# Nanobody mutations at the interface with a bacterial peroxidase-related enzyme

The target was a peroxidase-related enzyme from Bacteria.

Target sequence: MTWIRTIPWDEAEGELRQAYDWQAASLGEPAEFTRLGSLYPPIVDERLRLYRTVEHCPSSLSPTERQLACYVTSLLNDTPHCGSGLRHKLLGLGLDPALLDAVEARPEEAATGDERLDAICGYAAVLTRSPGAVAEADLARLRSFGLDDLDLVDLNNLVAYYNYINRVANGLGLRTTLNPHEATHAVPPAP

Starting nanobody (VHH), numbered sequentially along the chain: EVQLVESGGGVVQPGGSLRLSCAASGFTEGISVMYWYRQAAGIERELIASISNGGYTNYVDSVKGRFTISRDNSENTMYLQMNSLRAEDTGLYYCATVIVLFFEFASVWGQGTLVTVSS

A model of the two together, with the target as the first chain:
């Protein structure tokens, strides 16, 4: 499935094995994305640690706001691996599949019916597609919907992190999707 | 050890009904979304229905109005009621879910249960 060699779970040693075993305790197996970094185990650990730090920012962003910003980011970067996982998370948060279909159809101009959420998605879109075009006015708009500076830092870090992992997945050929509308890519073999 | 086990498949005549079950075990947290897939001979698996823990359902057009997905969270079991079955519904039916940890995920698949619609 991926375009580079990865270390199988049963051959993993040292810190790679520890990361694999830790994931398997929750996921049943090491994650495909984690395996992409297996030839250089320190990157596996550092990416997981950084995500944990980003995810635990004590901002006022709701879980829906966080995950939808990442979904928009992943859709704009054509990253079906990350996008399909985020769709699963959003469905688990109780979002209507029809709303997610609408976002998927026009991720650069998400229209959710919630002005604050739309502004958050709009920021994710600009930061993803045209990072050099982001202006102070974009932050002022977010502030007008009640985001303070900690919220802005959190949103910025989250979108930047997903831009990083989208590029890792796409750049190394991780295209597996779990809940695709068009499931023509790799699906795990039947047992 | 996480598992999904399907049951309820069988042979049925066109226009008949079947109820499939998917029992989940070994999960340490609640299951957010559960899915039914089917695979006809020579075709890739296709998603046919899903149900979230919040009760939202989704169906592909070919089964809308004929199939009903439901779940019993107290028993970690999902169901697919299949009515007005047609020959093209013949295939191996899988239940599936996704386990998520941070930004990463893994799929969990059942072994499948065979549905044959023939006269």
């Amino acid at each position: 499935m991926t375009w580079i060699r990865t270390i199988p779970w049963d051959e993993a040693e040292g810190e790679l094995r520890q990361a694999y075993d830790w994931q398997a305790a929750s996921l049943g197996e090491p994650a495909e994305f984690t395996r992409l970094g297996s030839l250089y185990p320190p990157i596996v650990d550092e990416r997981l640690r950084l995500y944990r730090t980003v995810e635990h920012c004590p901002s006022s962003l709701s879980p829906t706001e966080r995950q939808l910003a990442c979904y928009v980011t992943s859709l704009l970067n054509d990253t079906p691996h990350c996008g399909s996982g985020l769709r699963h998370k959003l469905l688990g948060l109780g979002l209507d599949p029809a709303l997610l279909d609408a976002v998927e159809a026009r991720p650069e101009e998400a229209a959710t019916g919630d002005e604050r959420l739309d502004a958050i998605c709009g920021y994710a879109a600009v930061l993803t597609r045209s990072p050099g075009a982001v202006a102070e006015a974009d932050l002022a708009r977010l502030r007008s919907f009640g985001l303070d500076d900690l919220d802005l830092v959190d949103l910025n870090n989250l979108v930047a992190y997903y831009n990083y992992i989208n590029r890792v997945a796409n750049g190394l050929g991780l295209r597996t999707t779990l809940n695709p509308h068009e499931a023509t890519h790799a699906v795990p073999p039947a047992p | 050890e996480v598992q999904l086990v399907e049951s309820g498949g069988g042979v049925v005549q066109p226009g008949g009904s079947l109820r499939l079950s998917c029992a989940a075990s070994g999960f340490t947290e609640g299951i957010s979304v559960m899915y039914w897939y089917r695979q006809a001979a020579g075709i890739e698996r296709e998603l046919i229905a899903s149900i979230s823990n919040g009760g939202y359902t989704n169906y592909v057009d070919s089964v809308k109005g004929r199939f009903t997905i439901s779940r019993d969270n107290s028993e970690n079991t999902m169901y697919l009621q299949m009515n007005s079955l047609r020959a093209e519904d013949t295939g191996l039916y899988y239940c599936a879910t996704v386990i998520v940890l941070f930004f990463e995920f893994a799929s969990v698949w059942g072994q499948g249960t065979l549905v044959t619609v023939s006269s």

All structures and binding effects described here were computed, and none is an experimental finding.

## CDR3 and neighbouring CDR1 positions

Design 1 carried F103S in CDR3 and was expected to bind less avidly than its parent, the starting nanobody. F103 had lain against target F33, L48, Y51, Y161 and I165, whereas serine touched only target Y162. The pose shifted, with binder L101 losing target Q23 and binder F102 losing target R52. A new backbone hydrogen bond from F102 to target Y51 apparently did not offset the lost packing.

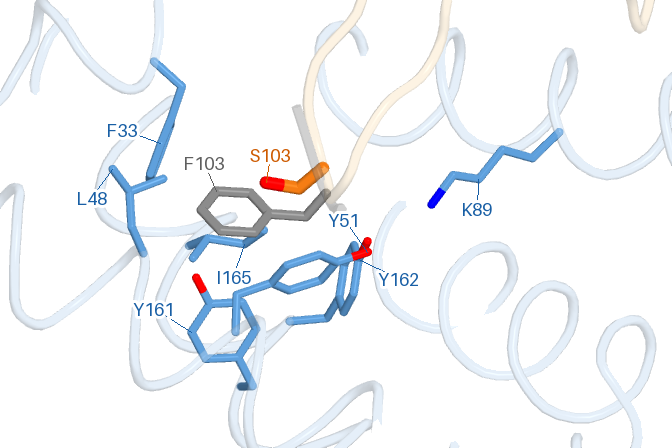
F103S, with the old side chain in gray, the new one in orange and target residues including F33, Y51, Y161 and Y162 in blue. Throughout, dashed lines are the polar contacts of just the one model drawn; the text counts only contacts that most of the models share.

In design 2, Y35F, L101E, F103M and S107K made for a worse predicted binder. No reliable pose emerged. Y35F removed the hydroxyl that had hydrogen-bonded to target H88, while L101E and S107K put charges where the parent touched target L27 and L178, respectively. Any of the mutations could have contributed.

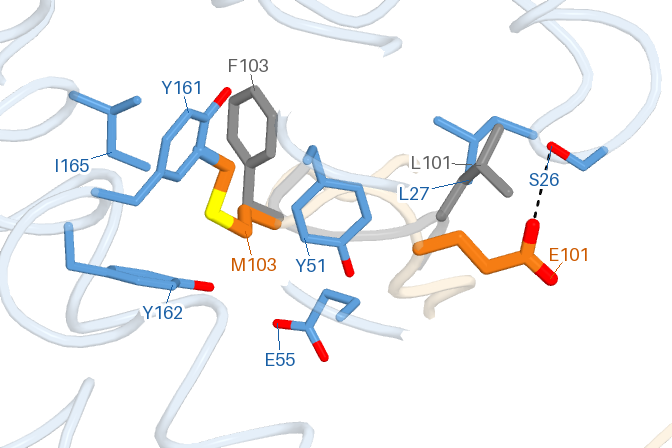
F103M and L101E, shown with target S26, L27, Y51 and Y161.

In design 3, S32N, Y35H, F103V and F105S together lowered modelled binding. The complex could not be placed with confidence. Smaller residues replaced the rings that had met target H88, Y51 and L178, so reduced packing was a plausible cause, though no single mutation was isolated.

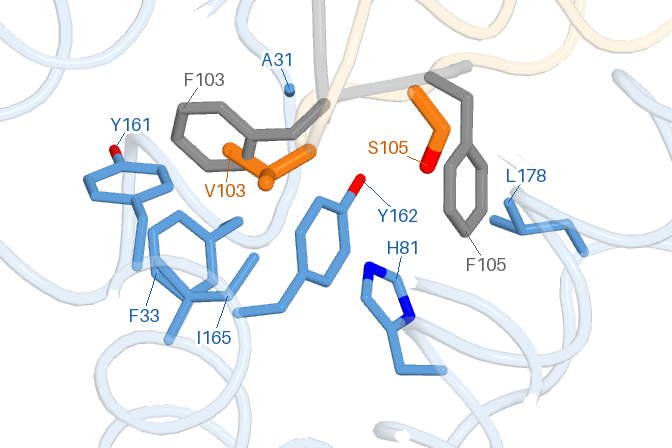
F103V and F105S, shown with target F33, H81, Y161 and L178.

F103P, alone in design 4, seemed to hurt predicted binding severely. Its binding geometry was uncertain. Proline removes the aromatic ring and also restricts the backbone, which may have kept CDR3 from fitting against target F33, Y51 and Y161.

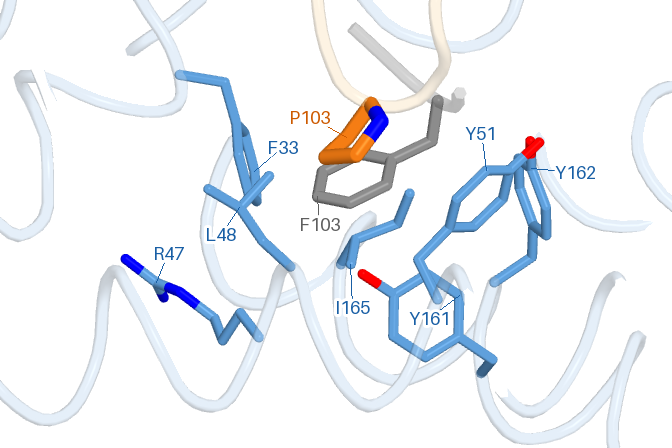
F103P among target F33, Y51, Y161 and I165.

With A106V, design 5 likely ranked above the parent as a binder, and it became the new parent. Both side chains at this CDR3 position touched target L27 and E29, so the contacts alone did not explain the gain. Valine may have covered the leucine and the aliphatic part of the glutamate more fully.

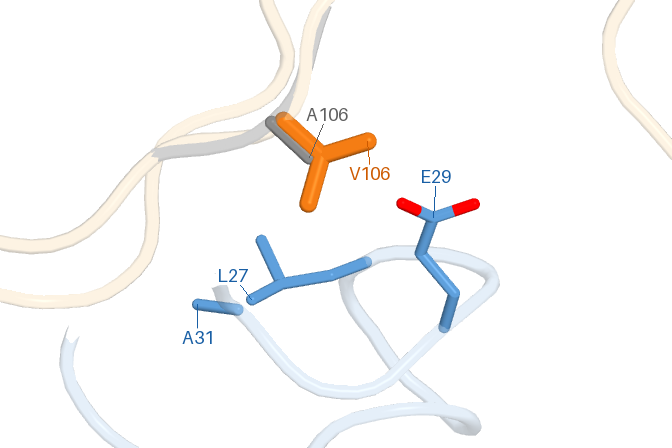
A106V beside target L27, E29 and A31.

In design 6, F102I loosened the modelled grip on the target considerably. In the parent, F102 rested on target Y51 and made a backbone hydrogen bond to target K89; the variant had no dependable pose. Isoleucine is still hydrophobic, but its branching next to the backbone may have suited this part of the loop poorly.

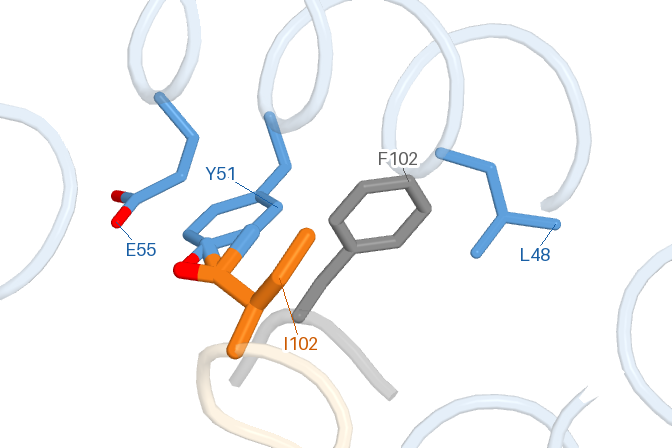
F102I, shown with target L48, Y51 and E55.

Design 7, with V98E, F103H and V106M, was expected to bind far less avidly than the parent. Its contacts could not be assigned. V98E put a charge where valine had met target H88 and L178, F103H offered a more polar ring to the target's aromatic cluster, and V106M lengthened the side chain facing target L27. Their effects could not be separated.

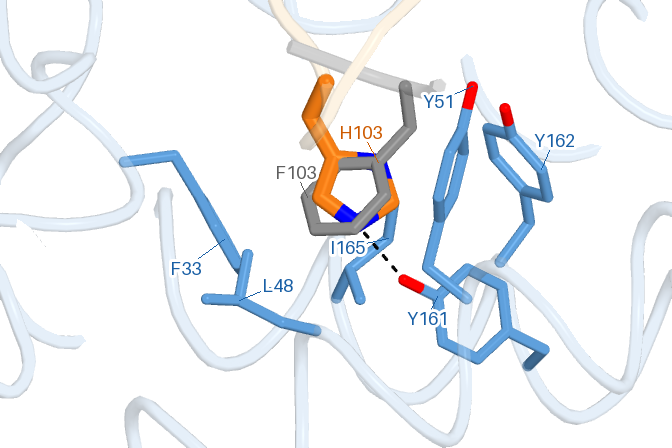
F103H among target F33, Y51, Y161 and Y162.

F103M by itself made design 8 a much worse binder in the prediction. No convincing pose was found. A flexible thioether was presumably a poor substitute for a flat ring against target F33, Y51, Y161 and I165, suggesting that hydrophobicity alone was insufficient there.

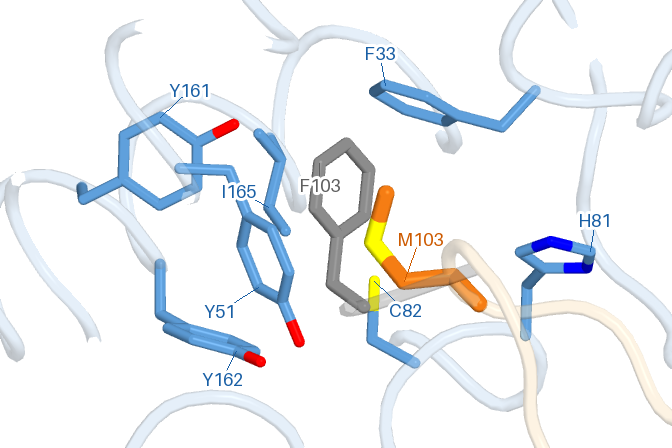
F103M, shown with target F33, Y51, H81 and Y161.

In design 9, V33L, F102S and V106L sharply lowered computed binding. The arrangement of the complex was unresolved. Serine removed the ring that had rested on target Y51, while the leucines added bulk where valines had met target H88 and L91 (from CDR1) and L27 and E29 (from CDR3). Either lost packing or crowding could have been responsible.

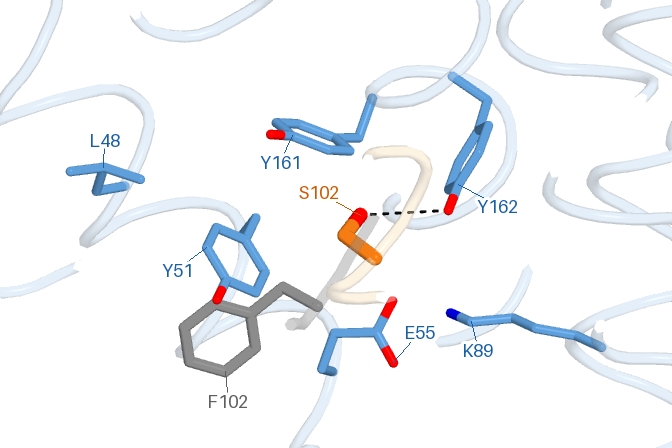
F102S, shown with target L48, Y51, E55 and K89.

## The CDR2 edge and CDR3 position 105

N53F, the CDR2 mutation in design 10, appeared to hurt predicted binding greatly. Asparagine had only grazed target L91 and G92. Phenylalanine settled against G92 and the pose moved: binder S32 gained contact with target H88, but binder Y56 lost target L95 and binder L101 lost target Q23. The site may have lacked room for a ring.

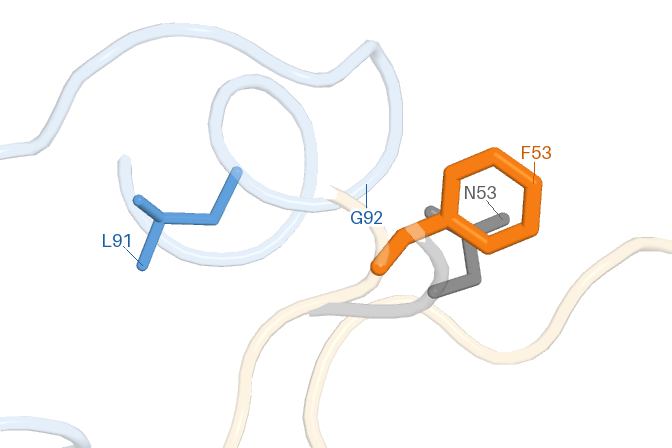
N53F beside target L91 and G92.

With F105W, design 11 likely ranked above the parent as a binder and was carried forward. Phenylalanine had touched target H81, G85 and L178. Tryptophan kept these, reached target S84, T176 and T177, and hydrogen-bonded to the backbone of H81. The indole probably suited this site between helix and loop because it offers both a broader surface and an NH donor.

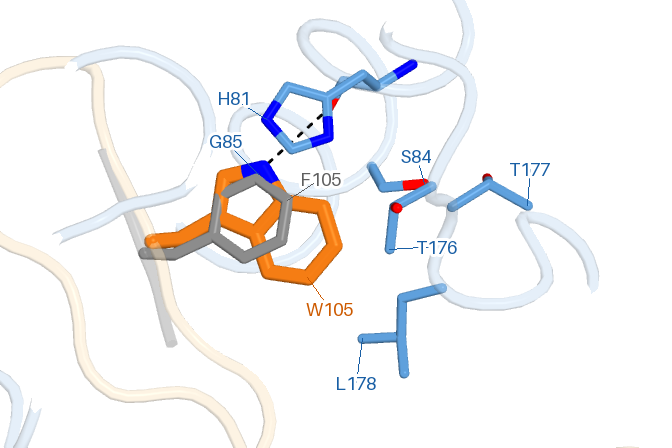
F105W among target H81, S84, G85, T176, T177 and L178.

## The middle of CDR3

In design 12, F103S on the W105 parent loosened the predicted grip. Serine touched target Y51 and Y162 but gave up F33, Y161 and I165. Binder S32 also lost its hydrogen bond to target H88, and binder L101 and W105 lost target Q23 and S84, respectively. As in design 1, serine introduced alone seemed to recover too little of the ring's contribution.

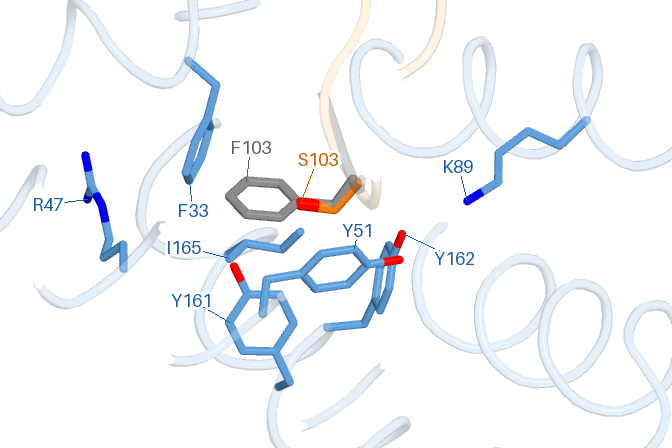
F103S, shown with target F33, R47, Y51, Y161 and Y162.

Design 13 combined F102G, F103G and W105F and was expected to bind much less avidly than the parent. The glycines made backbone hydrogen bonds to target Y51 and Y162, but the packing of both rings was gone. Position 105 lost its hydrogen bond to target H81 and its contacts with S84 and T176, and the pose shifted. Greater loop flexibility may have compounded these losses.

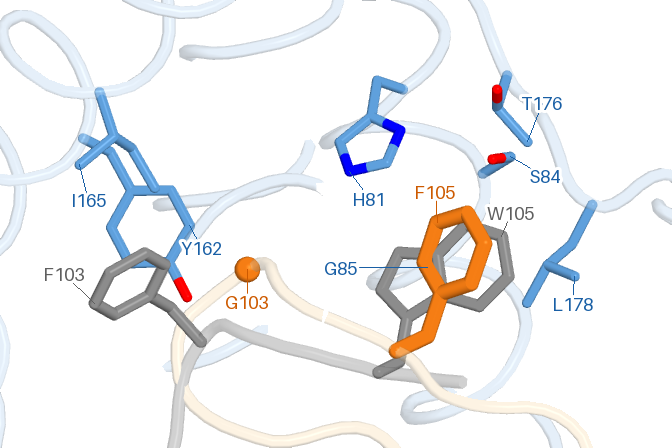
W105F and F103G, shown with target H81, G85, Y162 and L178.

Y59W, L101W, F103K and E104I made design 14 a far worse predicted binder. No pose could be trusted. Binder Y59 had made no steady target contact, whereas E104 had hydrogen-bonded to target Q23 and T34, which an isoleucine side chain cannot do. A lysine facing the aromatic cluster, or extra bulk at position 101, may also have been costly.

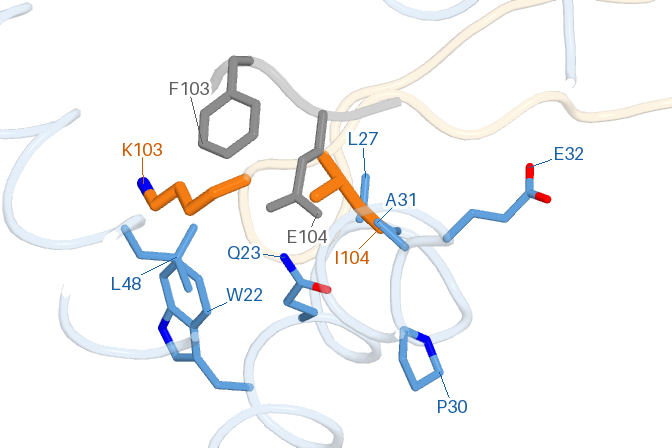
F103K and E104I, with the variant laid onto the parent's pose near target W22, Q23, A31 and L48.

In design 15, L101P lowered modelled binding substantially. Leucine had spanned W22, Q23, S26 and L27 on a target helix, and proline retained only L27. Binder V100 and F103 gained target H88 and Y162, respectively, but binder F102 lost target R52 and binder S32 lost its hydrogen bond to H88. Proline was probably too compact or too rigid to cover the helix face.

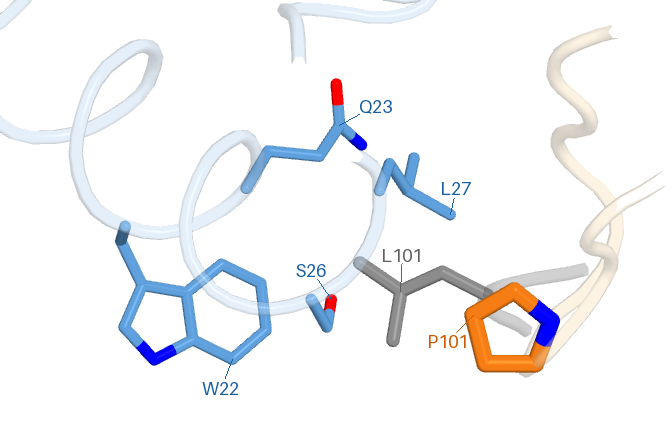
L101P beside target W22, Q23, S26 and L27.

## CDR2 together with CDR3

N58E, I99L and V100T, combined in design 16, seemed to help predicted binding, and all were kept. Binder E58 still touched target P97 and added a salt bridge to target R87, despite the nearby like charge of target D101. Binder L99 and T100 retained target L27 and K89, respectively. Binder S52 gained target L91, while the hydrogen bond from binder S32 to target H88 disappeared. The salt bridge was a plausible contributor, but N58E was never tested alone.

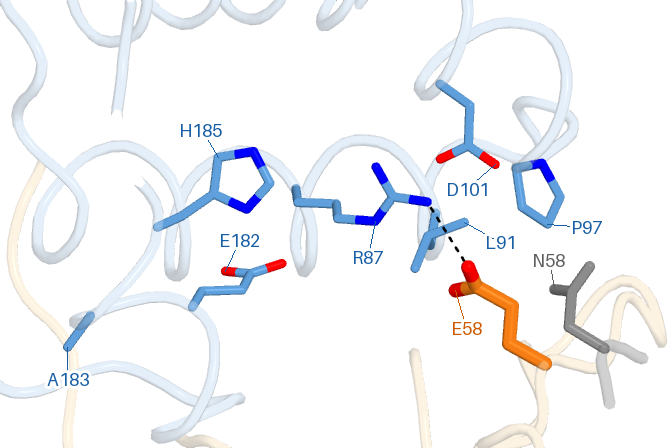
N58E, shown with target R87, L91, P97 and D101.

With S52T, F102L, F103A and E104D, design 17 likely ranked alongside the parent as a binder, and the parent was retained. Binder T52 and L102 preserved their predecessors' contacts, whereas A103 kept only target Y51. Binder D104 still hydrogen-bonded to target Q23 and T34, though no longer to the T34 backbone, and binder S32 regained its bond to target H88. The contacts did not clearly explain why losing the F103 ring was tolerated here.

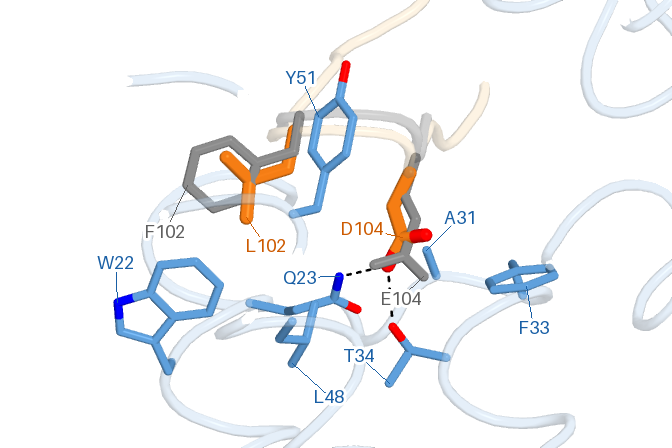
E104D and F102L, shown with target W22, Q23, T34 and Y51.

In design 18, L101F, F102L, F103S and E104D tightened the predicted grip and were adopted. Binder F101 kept the helix contacts and added target L48, while L102 exchanged target W22 for L48. Binder S103 hydrogen-bonded to target R47 and Y161, and D104 formed a salt bridge with R47 while still bonding to Q23 and T34. Binder S32 again bonded to target H88. Since F103S alone had twice been unfavourable, the neighbouring mutations probably allowed polar contacts to replace aromatic packing.

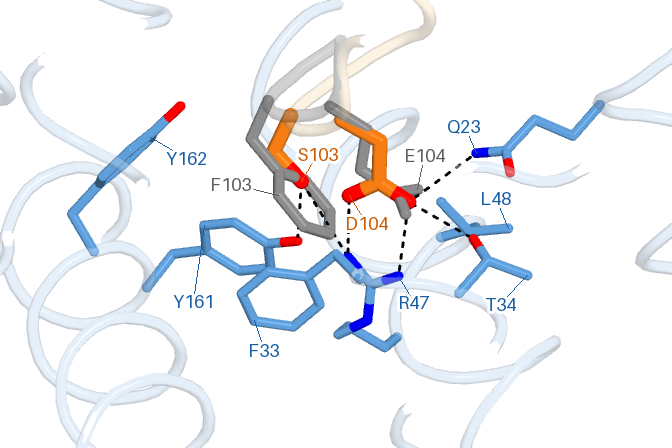
F103S and E104D, shown with target Q23, T34, R47 and Y161.

## The whole interface

Design 18 was the best overall, with a confidently modelled interface and far better predicted binding than the starting nanobody. It carried N58E, I99L, V100T, L101F, F102L, F103S, E104D, F105W and A106V.

Final sequence: EVQLVESGGGVVQPGGSLRLSCAASGFTEGISVMYWYRQAAGIERELIASISNGGYTEYVDSVKGRFTISRDNSENTMYLQMNSLRAEDTGLYYCATVLTFLSDWVSVWGQGTLVTVSS

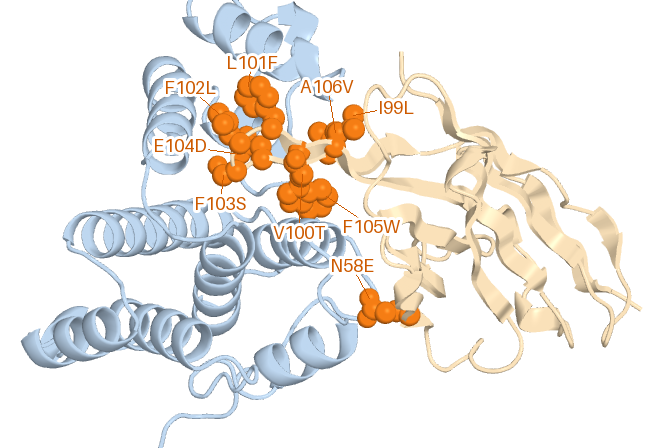
The final complex, with the target in pale blue, the binder in pale orange and side chains that differ from the start as orange spheres.

The predictions favoured an interface carried mainly by CDR3. The clearest preferences, each isolated by a single mutation, were tryptophan at binder position 105, between target H81 and L178, and valine at 106, against target L27 and E29. Position 101 suited leucine or phenylalanine along the helix bearing target W22, and 102 suited phenylalanine or, in combination, leucine against target Y51. An acidic residue at 104 supplied hydrogen bonds to target Q23 and T34.

Binder position 103 depended on its neighbours. Phenylalanine outranked every single replacement tried, yet serine accompanied by F101, L102 and D104 joined a favourable polar network around target R47. Outside CDR3, the favoured design kept binder S32, V33 and Y35 around target H88, Y56 on the loop bearing target P97, and E58 paired with target R87.

The predictions argued against proline at binder positions 101 and 103, isoleucine at 102, phenylalanine at 53, and replacing F103 in isolation. Charges at 98, 101 or 103 and paired glycines at 102 and 103 also warrant caution, although they appeared only alongside other mutations.